Scientist: The target is the periplasmic mercury ion-binding protein from Pseudomonadota, and the binder is a nanobody.

Target sequence: MKKLFAALALAAVAPAWAAMQTVTLSVPGMTCETCPITVKHALSKVDGVSKTEVSFEKRQAVVTFDDAKTSVQKLIKATEDAGYPSSVKH

Starting nanobody: EVQVVESGGGLVQPGGSLRLSCAASGFTFSDSRIWVGWYRQAPGNQHERVAIISSSGRTFYPDSVKGRFTISRDNAKNTGYLQMNSLKSEDTAVYYCAAFLPGDDLKAYWGQGTQVTVSS

Modelled complex:
């Protein structure tokens, strides 16, 4: 009777419930026509961001991101590093 | 009530200097993570941000004023400043101070504006 060395093929399911999260940031300093372009560029450079929608009219950025790669605090830091203070809108 | 009030505007010759002040009331610079910004608008033009200073003192300027304008803040006096040097006719505008206060949402508080006119 040959012993079956069943290699446990459990490996491949990363607990890849890497959740795509969506957050709305308030960015009240976006009061110029080119301000949204700068904010979108700063957010889009963050590793793990898949979508950035910036509304000039609402002074908001809606960001979709991989929470295994980044966080809301890193997104806020990215806008601050571009000179735009921001906060989570509830 | 939270307020900011600008002062120090006026008429100046090209190449001259002005210092604008932004006096805050209803909150304290040292007690909060606030940012202070200066914006301007000339007739027929869009809003332009000319300076912003973070709560930690980091500053940001557009190329149009970089090297000529300096933002600062005095937390003990609850006042922000904009030093404007080498003024040009193109700097003629109403200048507005903004304070960005943390809270549930970050809020902007705007002054009523002060006129700066650069003319010979």
């Amino acid at each position: 009777m040959k012993k079956l060395f069943a290699a446990l093929a459990l490996a491949a399911v990363a607990p890849a419930w890497a959740a795509m999260q969506t957050v709305t940031l308030s960015v009240p300093g976006m009061t110029c026509e080119t301000c949204p372009i700068t904010v979108k560029h700063a957010l889009s450079k963050v590793d793990g961001v898949s979508k950035t929608e910036v509304s000039f009219e609402k002074r908001q950025a809606v960001v979709t991101f991989d929470d295994a790669k980044t966080s809301v605090q890193k997104l806020i830091k990215a806008t601050e590093d571009a000179g735009y203070p921001s906060s989570v809108k509830h | 009530e939270v307020q900011v009030v600008e002062s120090g505007g006026g008429l100046v010759q090209p190449g001259g200097s002005l210092r604008l002040s932004c006096a805050a009331s209803g909150f304290t610079f040292s007690d909060s993570r606030i940012w202070v910004g200066w914006y301007r608008q000339a007739p027929g033009n869009q809003h332009e941000r000319v300076a912003i200073i973070s709560s930690s003192g980091r500053t940001f300027y557009p190329d149009s004023v970089k090297g000529r304008f300096t933002i600062s803040r005095d937390n003990a006096k609850n006042t922000g400043y904009l030093q404007m040097n080498s003024l040009k006719s193109e700097d003629t505008a109403v200048y507005y101070c903004a304070a960005f206060l943390p809270g549930d949402d970050l809020k902007a508080y705007w002054g009523q504006g002060t006129q700066v006119t650069v003319s010979s």

Where does the nanobody sit?

Colleague: Mainly on the target's loops around P28 to E33 and G83 to H90, and on the helix carrying E80 to A82. Numbering is sequential along each chain, with no antibody scheme. All structures and outcomes here are computed, not measured.

Scientist: Does the replacement A108I, in the nanobody's CDR3, give a tighter or a looser predicted binder?

Colleague: Tighter. Alanine only grazes the target's P28, whereas isoleucine rests against it, so the larger hydrophobic group probably fills space beside the proline ring. Although binder Q46 loses its hydrogen bond to target E33, this design becomes the parent sequence, the one that further replacements build on and are compared with.

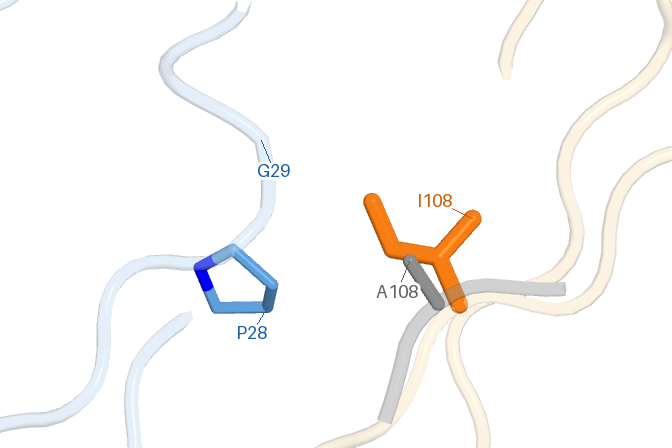
A108I near target P28 and G29, with the old side chain gray, the new one orange and target residues blue. Throughout, dashed lines are the polar contacts of just the one model drawn; a bond that most other predictions lack is treated as absent in the text.

Scientist: Does L106Y, also in CDR3, raise predicted binding?

Colleague: No, it lowers it. Leucine lies against target P28, P85 and S86, with a backbone hydrogen bond to S87. Tyrosine touches all of these but loses the bond, perhaps because its bulky ring displaces the backbone.

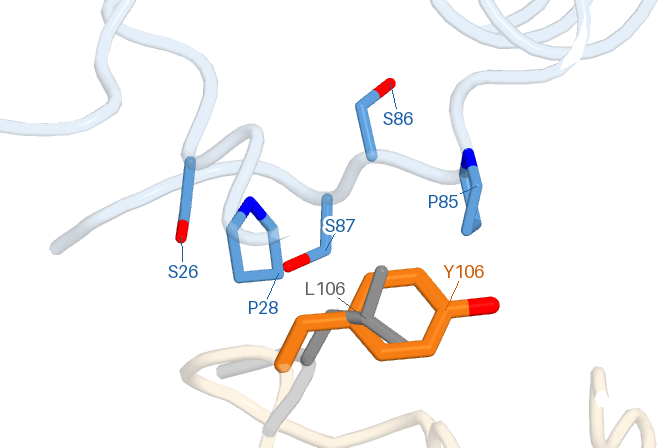
L106Y beside target P28, P85, S86 and S87.

Scientist: Is the design with D105N, next door, predicted to be the better binder?

Colleague: No, it is predicted to be comparable. Aspartate only skims the target from S87 to H90. The neutral asparagine adds a hydrogen bond to the H90 backbone, but that may merely replace a bond to water. The parent sequence keeps D105.

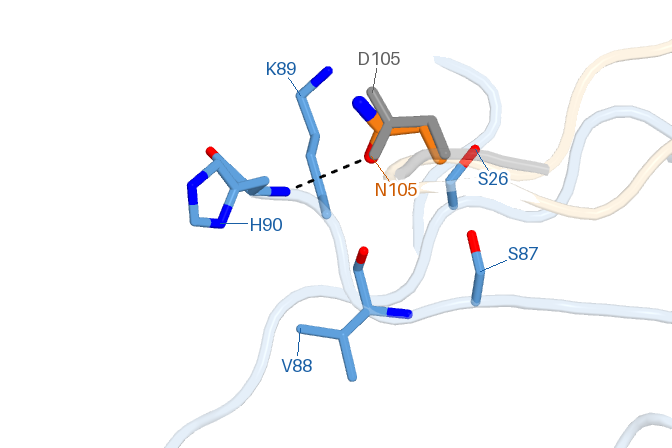
D105N beside target S87, V88, K89 and H90.

Scientist: Relative to the parent sequence, is W35L in CDR1 tighter or looser?

Colleague: Far looser, by prediction. Tryptophan spreads over target E80, G83 and P85, and a broad, flat ring suits the exposed backbone of a glycine and the ring of a proline. Leucine probably covers too little, though the design has no reliable placement from which to read contacts.

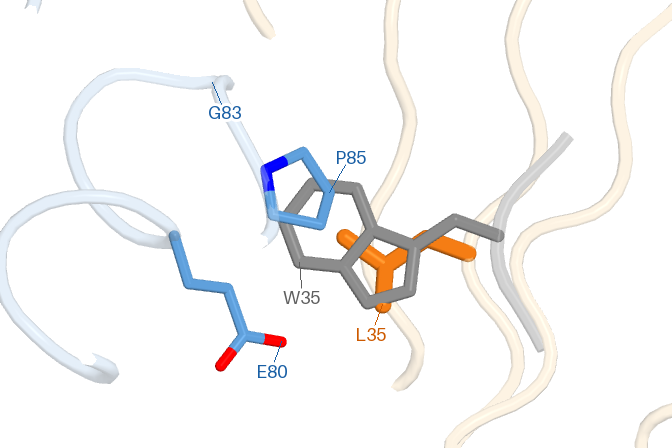
W35L beside target E80, G83 and P85.

Scientist: Does I52Y in CDR2 raise binding?

Colleague: It doesn't; predicted binding falls steeply. Isoleucine sits against target P85, while the tyrosine design cannot be positioned with confidence. Crowding by the larger ring is plausible, but only an inference.

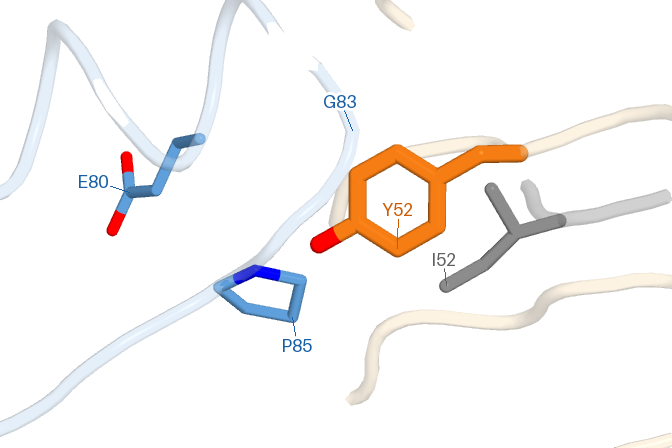
I52Y beside target E80, G83 and P85.

Scientist: Is I52Q predicted to bind better than the parent sequence?

Colleague: No, far worse. Again no dependable arrangement emerges. Glutamine is slimmer than tyrosine, so bulk may not be the whole story: a polar amide is probably a poor substitute for hydrocarbon next to the target's P85.

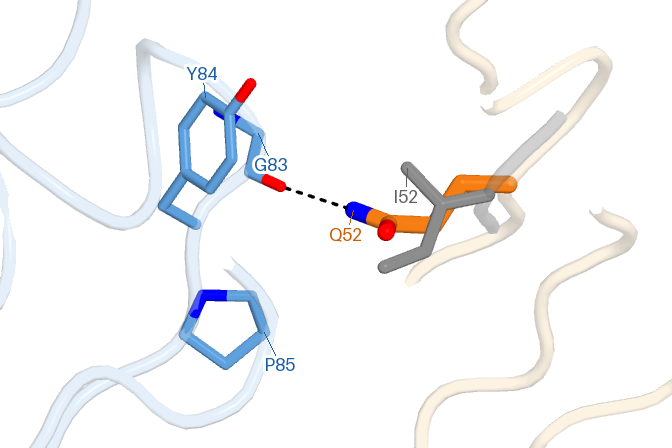
I52Q beside target G83, Y84 and P85.

Scientist: And I52S, tighter or looser?

Colleague: Looser in the prediction, though less drastically. Serine trades the contact with target P85 for a hydrogen bond to the G83 backbone. Binder Y39 leaves target T31 and bonds to the backbone of target G29, and binder H47 bonds to target T31. The new hydrogen bonds apparently don't repay the lost packing, so I52 stays.

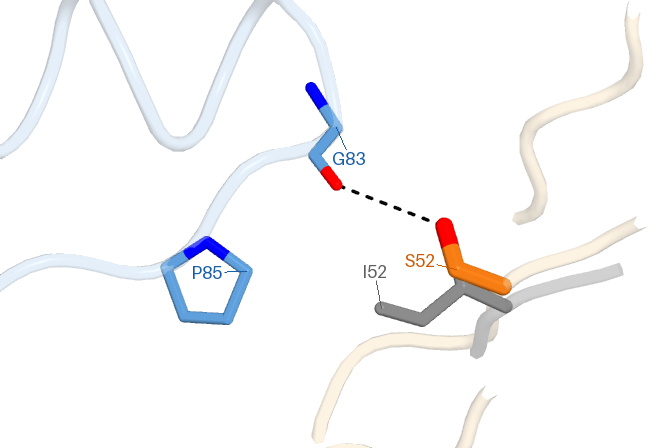
I52S beside target G83 and P85.

Scientist: Does combining W35I in CDR1 with I108Q in CDR3 raise binding?

Colleague: No, it sharply lowers computed binding. The design gives up both the tryptophan over target E80, G83 and P85 and the isoleucine against target P28. Its binding geometry is too uncertain to interpret, and the loss can't be divided between the replacements.

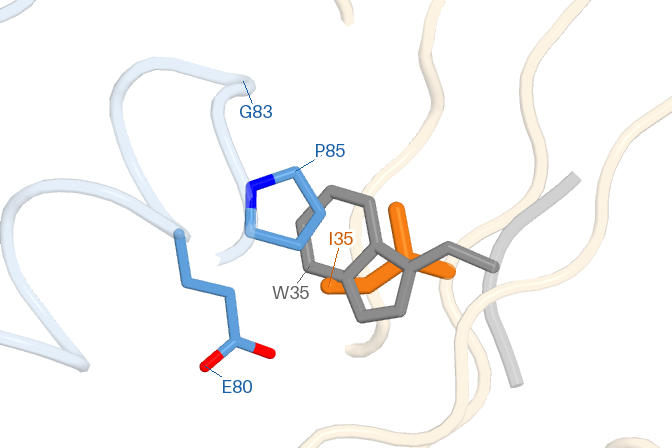
W35I beside target E80, G83 and P85.

Scientist: Is W35V alone predicted to make a better binder?

Colleague: No, a much worse one, with no trustworthy fit on the target. Valine is hydrophobic, as leucine is, which suggests that hydrophobicity alone can't stand in for tryptophan's reach across target E80, G83 and P85.

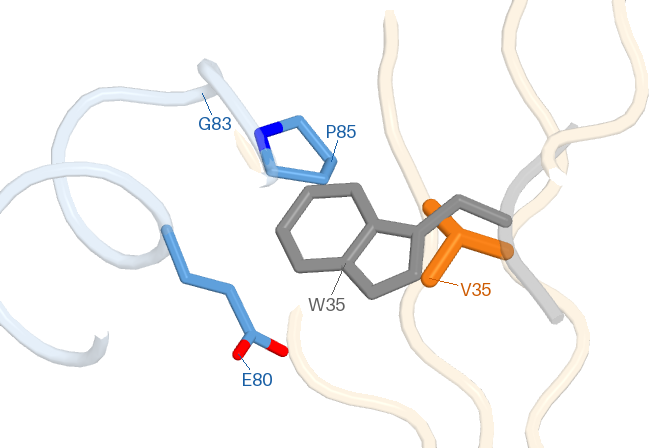
W35V beside target E80, G83 and P85.

Scientist: Back in CDR3, is L106V tighter or looser than the parent sequence?

Colleague: It is modelled as looser. Valine keeps the backbone hydrogen bond to target S87 and touches P28, S86 and S87, but no longer reaches P85. That shorter reach may be the cost in this sequence, even though binder Q46 and H47 gain contacts with target F56 and T31, respectively.

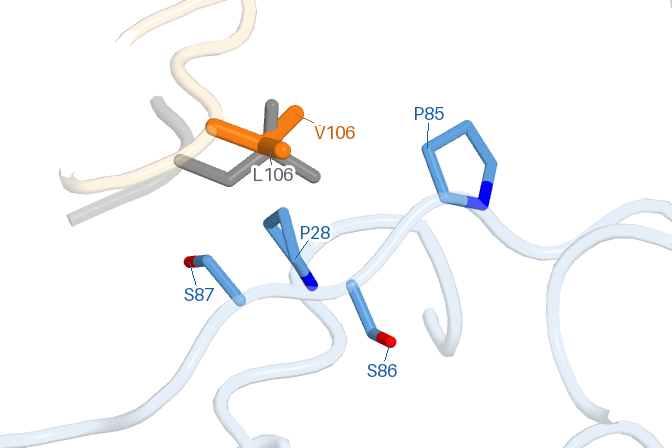
L106V beside target P28, P85, S86 and S87.

Scientist: Does F60M in CDR2 strengthen binding?

Colleague: No, it is expected to weaken it. Methionine meets the same target residues as phenylalanine, D81, A82 and G83, but a flexible chain may cover that helix end less well than a rigid ring. The neighbours shift too: binder W35 loses contact with target G83 as binder R49 gains it, and binder Y39 leaves target T31.

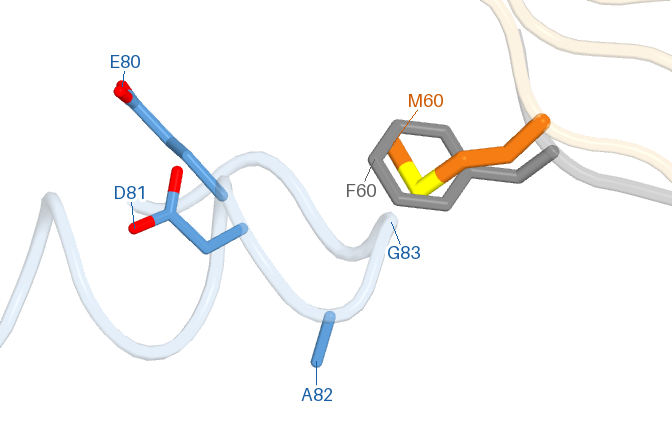
F60M beside target D81, A82 and G83.

Scientist: Is the design with both D105E and L106I in CDR3 predicted to be better?

Colleague: Yes, predicted better, and it becomes the parent sequence. Glutamate is longer than aspartate and reaches a stretch that was only skimmed, lying against target K89, forming a salt bridge with it and hydrogen bonding to the H90 backbone. Isoleucine keeps leucine's contacts and backbone bond, and adds packing against target S87. Binder Q46 also regains its bond to target E33. Neither replacement appears alone, so the credit belongs to the pair.

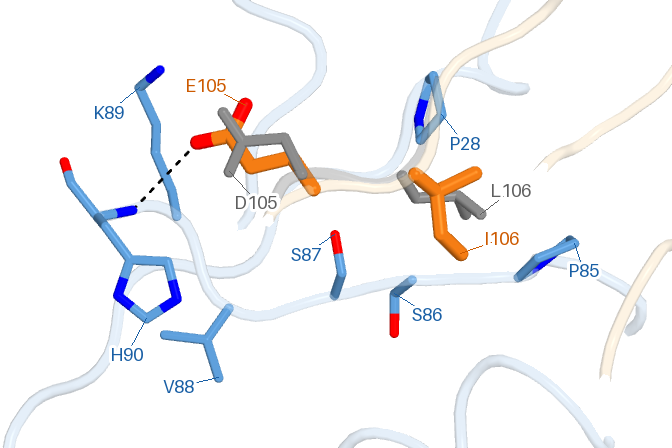
D105E and L106I beside target P28 and the stretch from P85 to H90.

Scientist: Against that parent sequence, is W35T in CDR1 with R58Y in CDR2 tighter or looser?

Colleague: Much looser, as computed. Threonine retains only target P85 from tryptophan's patch. Tyrosine touches target D81 but lacks arginine's salt bridge to it and hydrogen bond to its backbone. Binder Y39 and Q46 also lose contacts with target T31 and E33, and new ones from binder I52, S55 and D104 don't compensate. Losing the ring and losing the charge could both contribute.

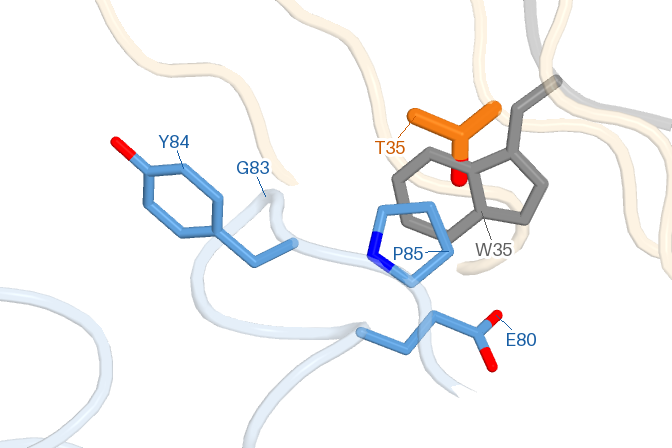
W35T beside target E80, G83, Y84 and P85.

Scientist: Do I52L in CDR2 and I106V in CDR3 together raise binding?

Colleague: They don't; predicted binding is flat, and the parent sequence stands. L52 touches target G83 instead of P85. V106 loses packing against target P85 and S87 but keeps the backbone bond. Binder R58 gains packing against target D81, while binder R49 and F100 lose theirs against target Y84 and P28. Since L106V was unfavorable, the replacements may offset each other, or valine may be better tolerated in this sequence. The contacts don't settle it.

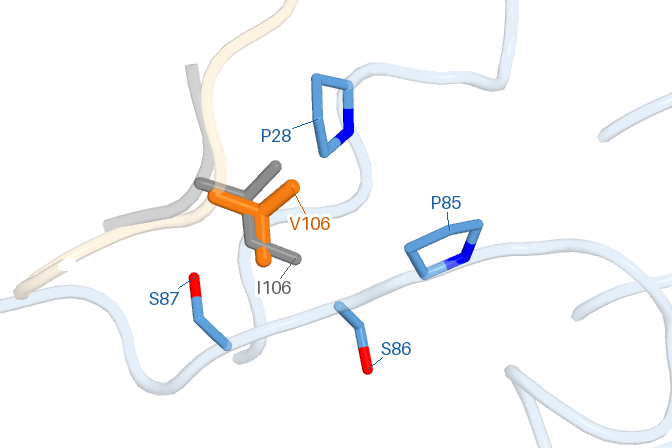
I106V beside target P28, P85, S86 and S87.

Scientist: Is D31F, in the nanobody's CDR1, predicted to give the better binder?

Colleague: Yes, predicted better, so it joins the parent sequence. Neither aspartate nor phenylalanine makes lasting contact with the target there. Elsewhere, binder H47 gains a hydrogen bond to target T31 and binder E105 settles against target H90, while binder Y39 and I52 lose contact with target T31 and P85. The effect may be indirect, as these shifts offer no clear explanation.

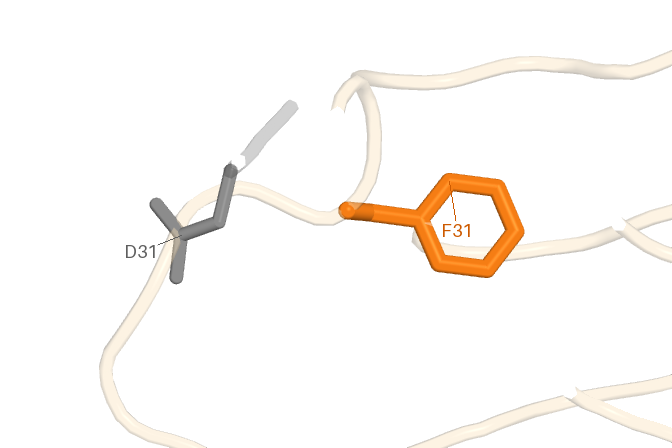
D31F, with the old binder laid onto the new pose and no target residue close enough to draw.

Scientist: Is F60R in CDR2 tighter or looser?

Colleague: The prediction is far looser. Arginine hydrogen bonds to the backbone of target D81 and still touches A82, but loses phenylalanine's packing against D81 and G83. The contacts just gained by binder H47 and E105 vanish too. As with methionine, a flexible chain seems a poor substitute for the ring, even with a charge opposite to that of target D81.

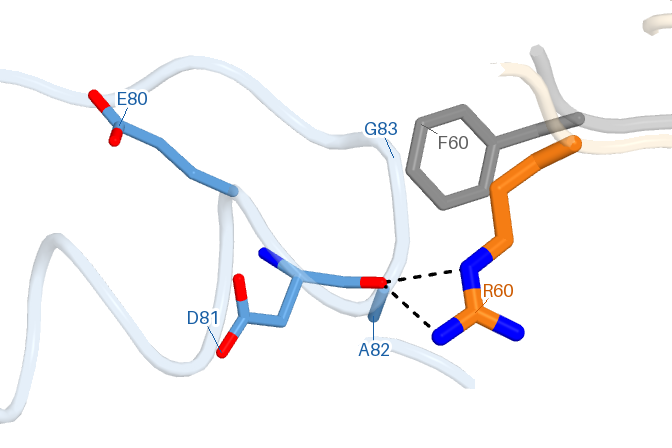
F60R beside target E80, D81, A82 and G83.

Scientist: Does F60L in CDR2 with I106S in CDR3 raise binding?

Colleague: No, expected binding drops a long way, and no credible bound arrangement results. The design removes the ring over target D81 to G83 and puts a small polar group where isoleucine met target P28 and P85 to S87. Lost packing is a likely cause, but neither replacement can be singled out.

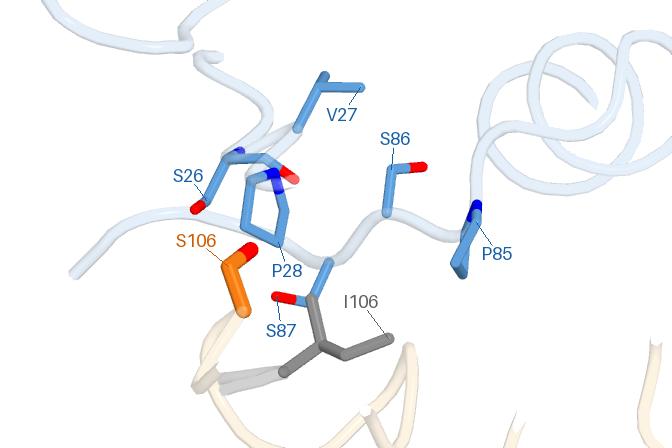
I106S, with the variant laid onto the earlier design's pose, beside target P28, P85, S86 and S87.

Scientist: Which design ranks highest overall?

Colleague: The one carrying D31F, D105E, L106I and A108I. It is predicted to bind far better than the starting nanobody, and its interface is modelled with confidence.

Its sequence: EVQVVESGGGLVQPGGSLRLSCAASGFTFSFSRIWVGWYRQAPGNQHERVAIISSSGRTFYPDSVKGRFTISRDNAKNTGYLQMNSLKSEDTAVYYCAAFLPGDEIKIYWGQGTQVTVSS

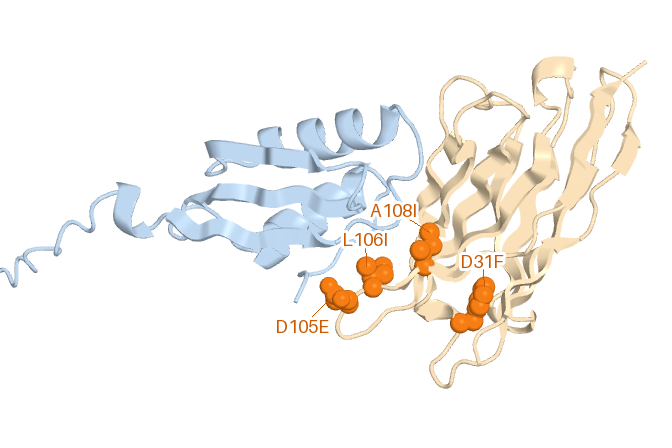
The whole final complex, with the target pale blue, the binder pale orange and the side chains that differ from the start as orange spheres.

Scientist: So what does this target want from a binder?

Colleague: The predictions favor aromatic rings over the helix end and the loop after it: binder W35 on target E80, G83 and P85, and binder F60 on target D81 to G83. Alongside them, binder R58 supplies a positive partner for target D81, although it also lies near the like charge of target K77.

Around target P28, they favor hydrophobic side chains from binder F100, I106 and I108, with position 106 keeping its backbone hydrogen bond to target S87. Binder E105, favored together with I106, reaches target K89 and H90, though its salt bridge doesn't persist in the best design. Binder position 52 seems to suit a medium aliphatic residue, and F31 is favored for unclear reasons. The framework's Y39, Q46, H47, R49 and W110 complete the interface, but no replacement probes them.

The predictions argue against smaller, nonaromatic residues at binder position 35, flexible chains at 60, polar or bulky groups at 52 and tyrosine at 106. They also caution against giving up packing just to gain a hydrogen bond.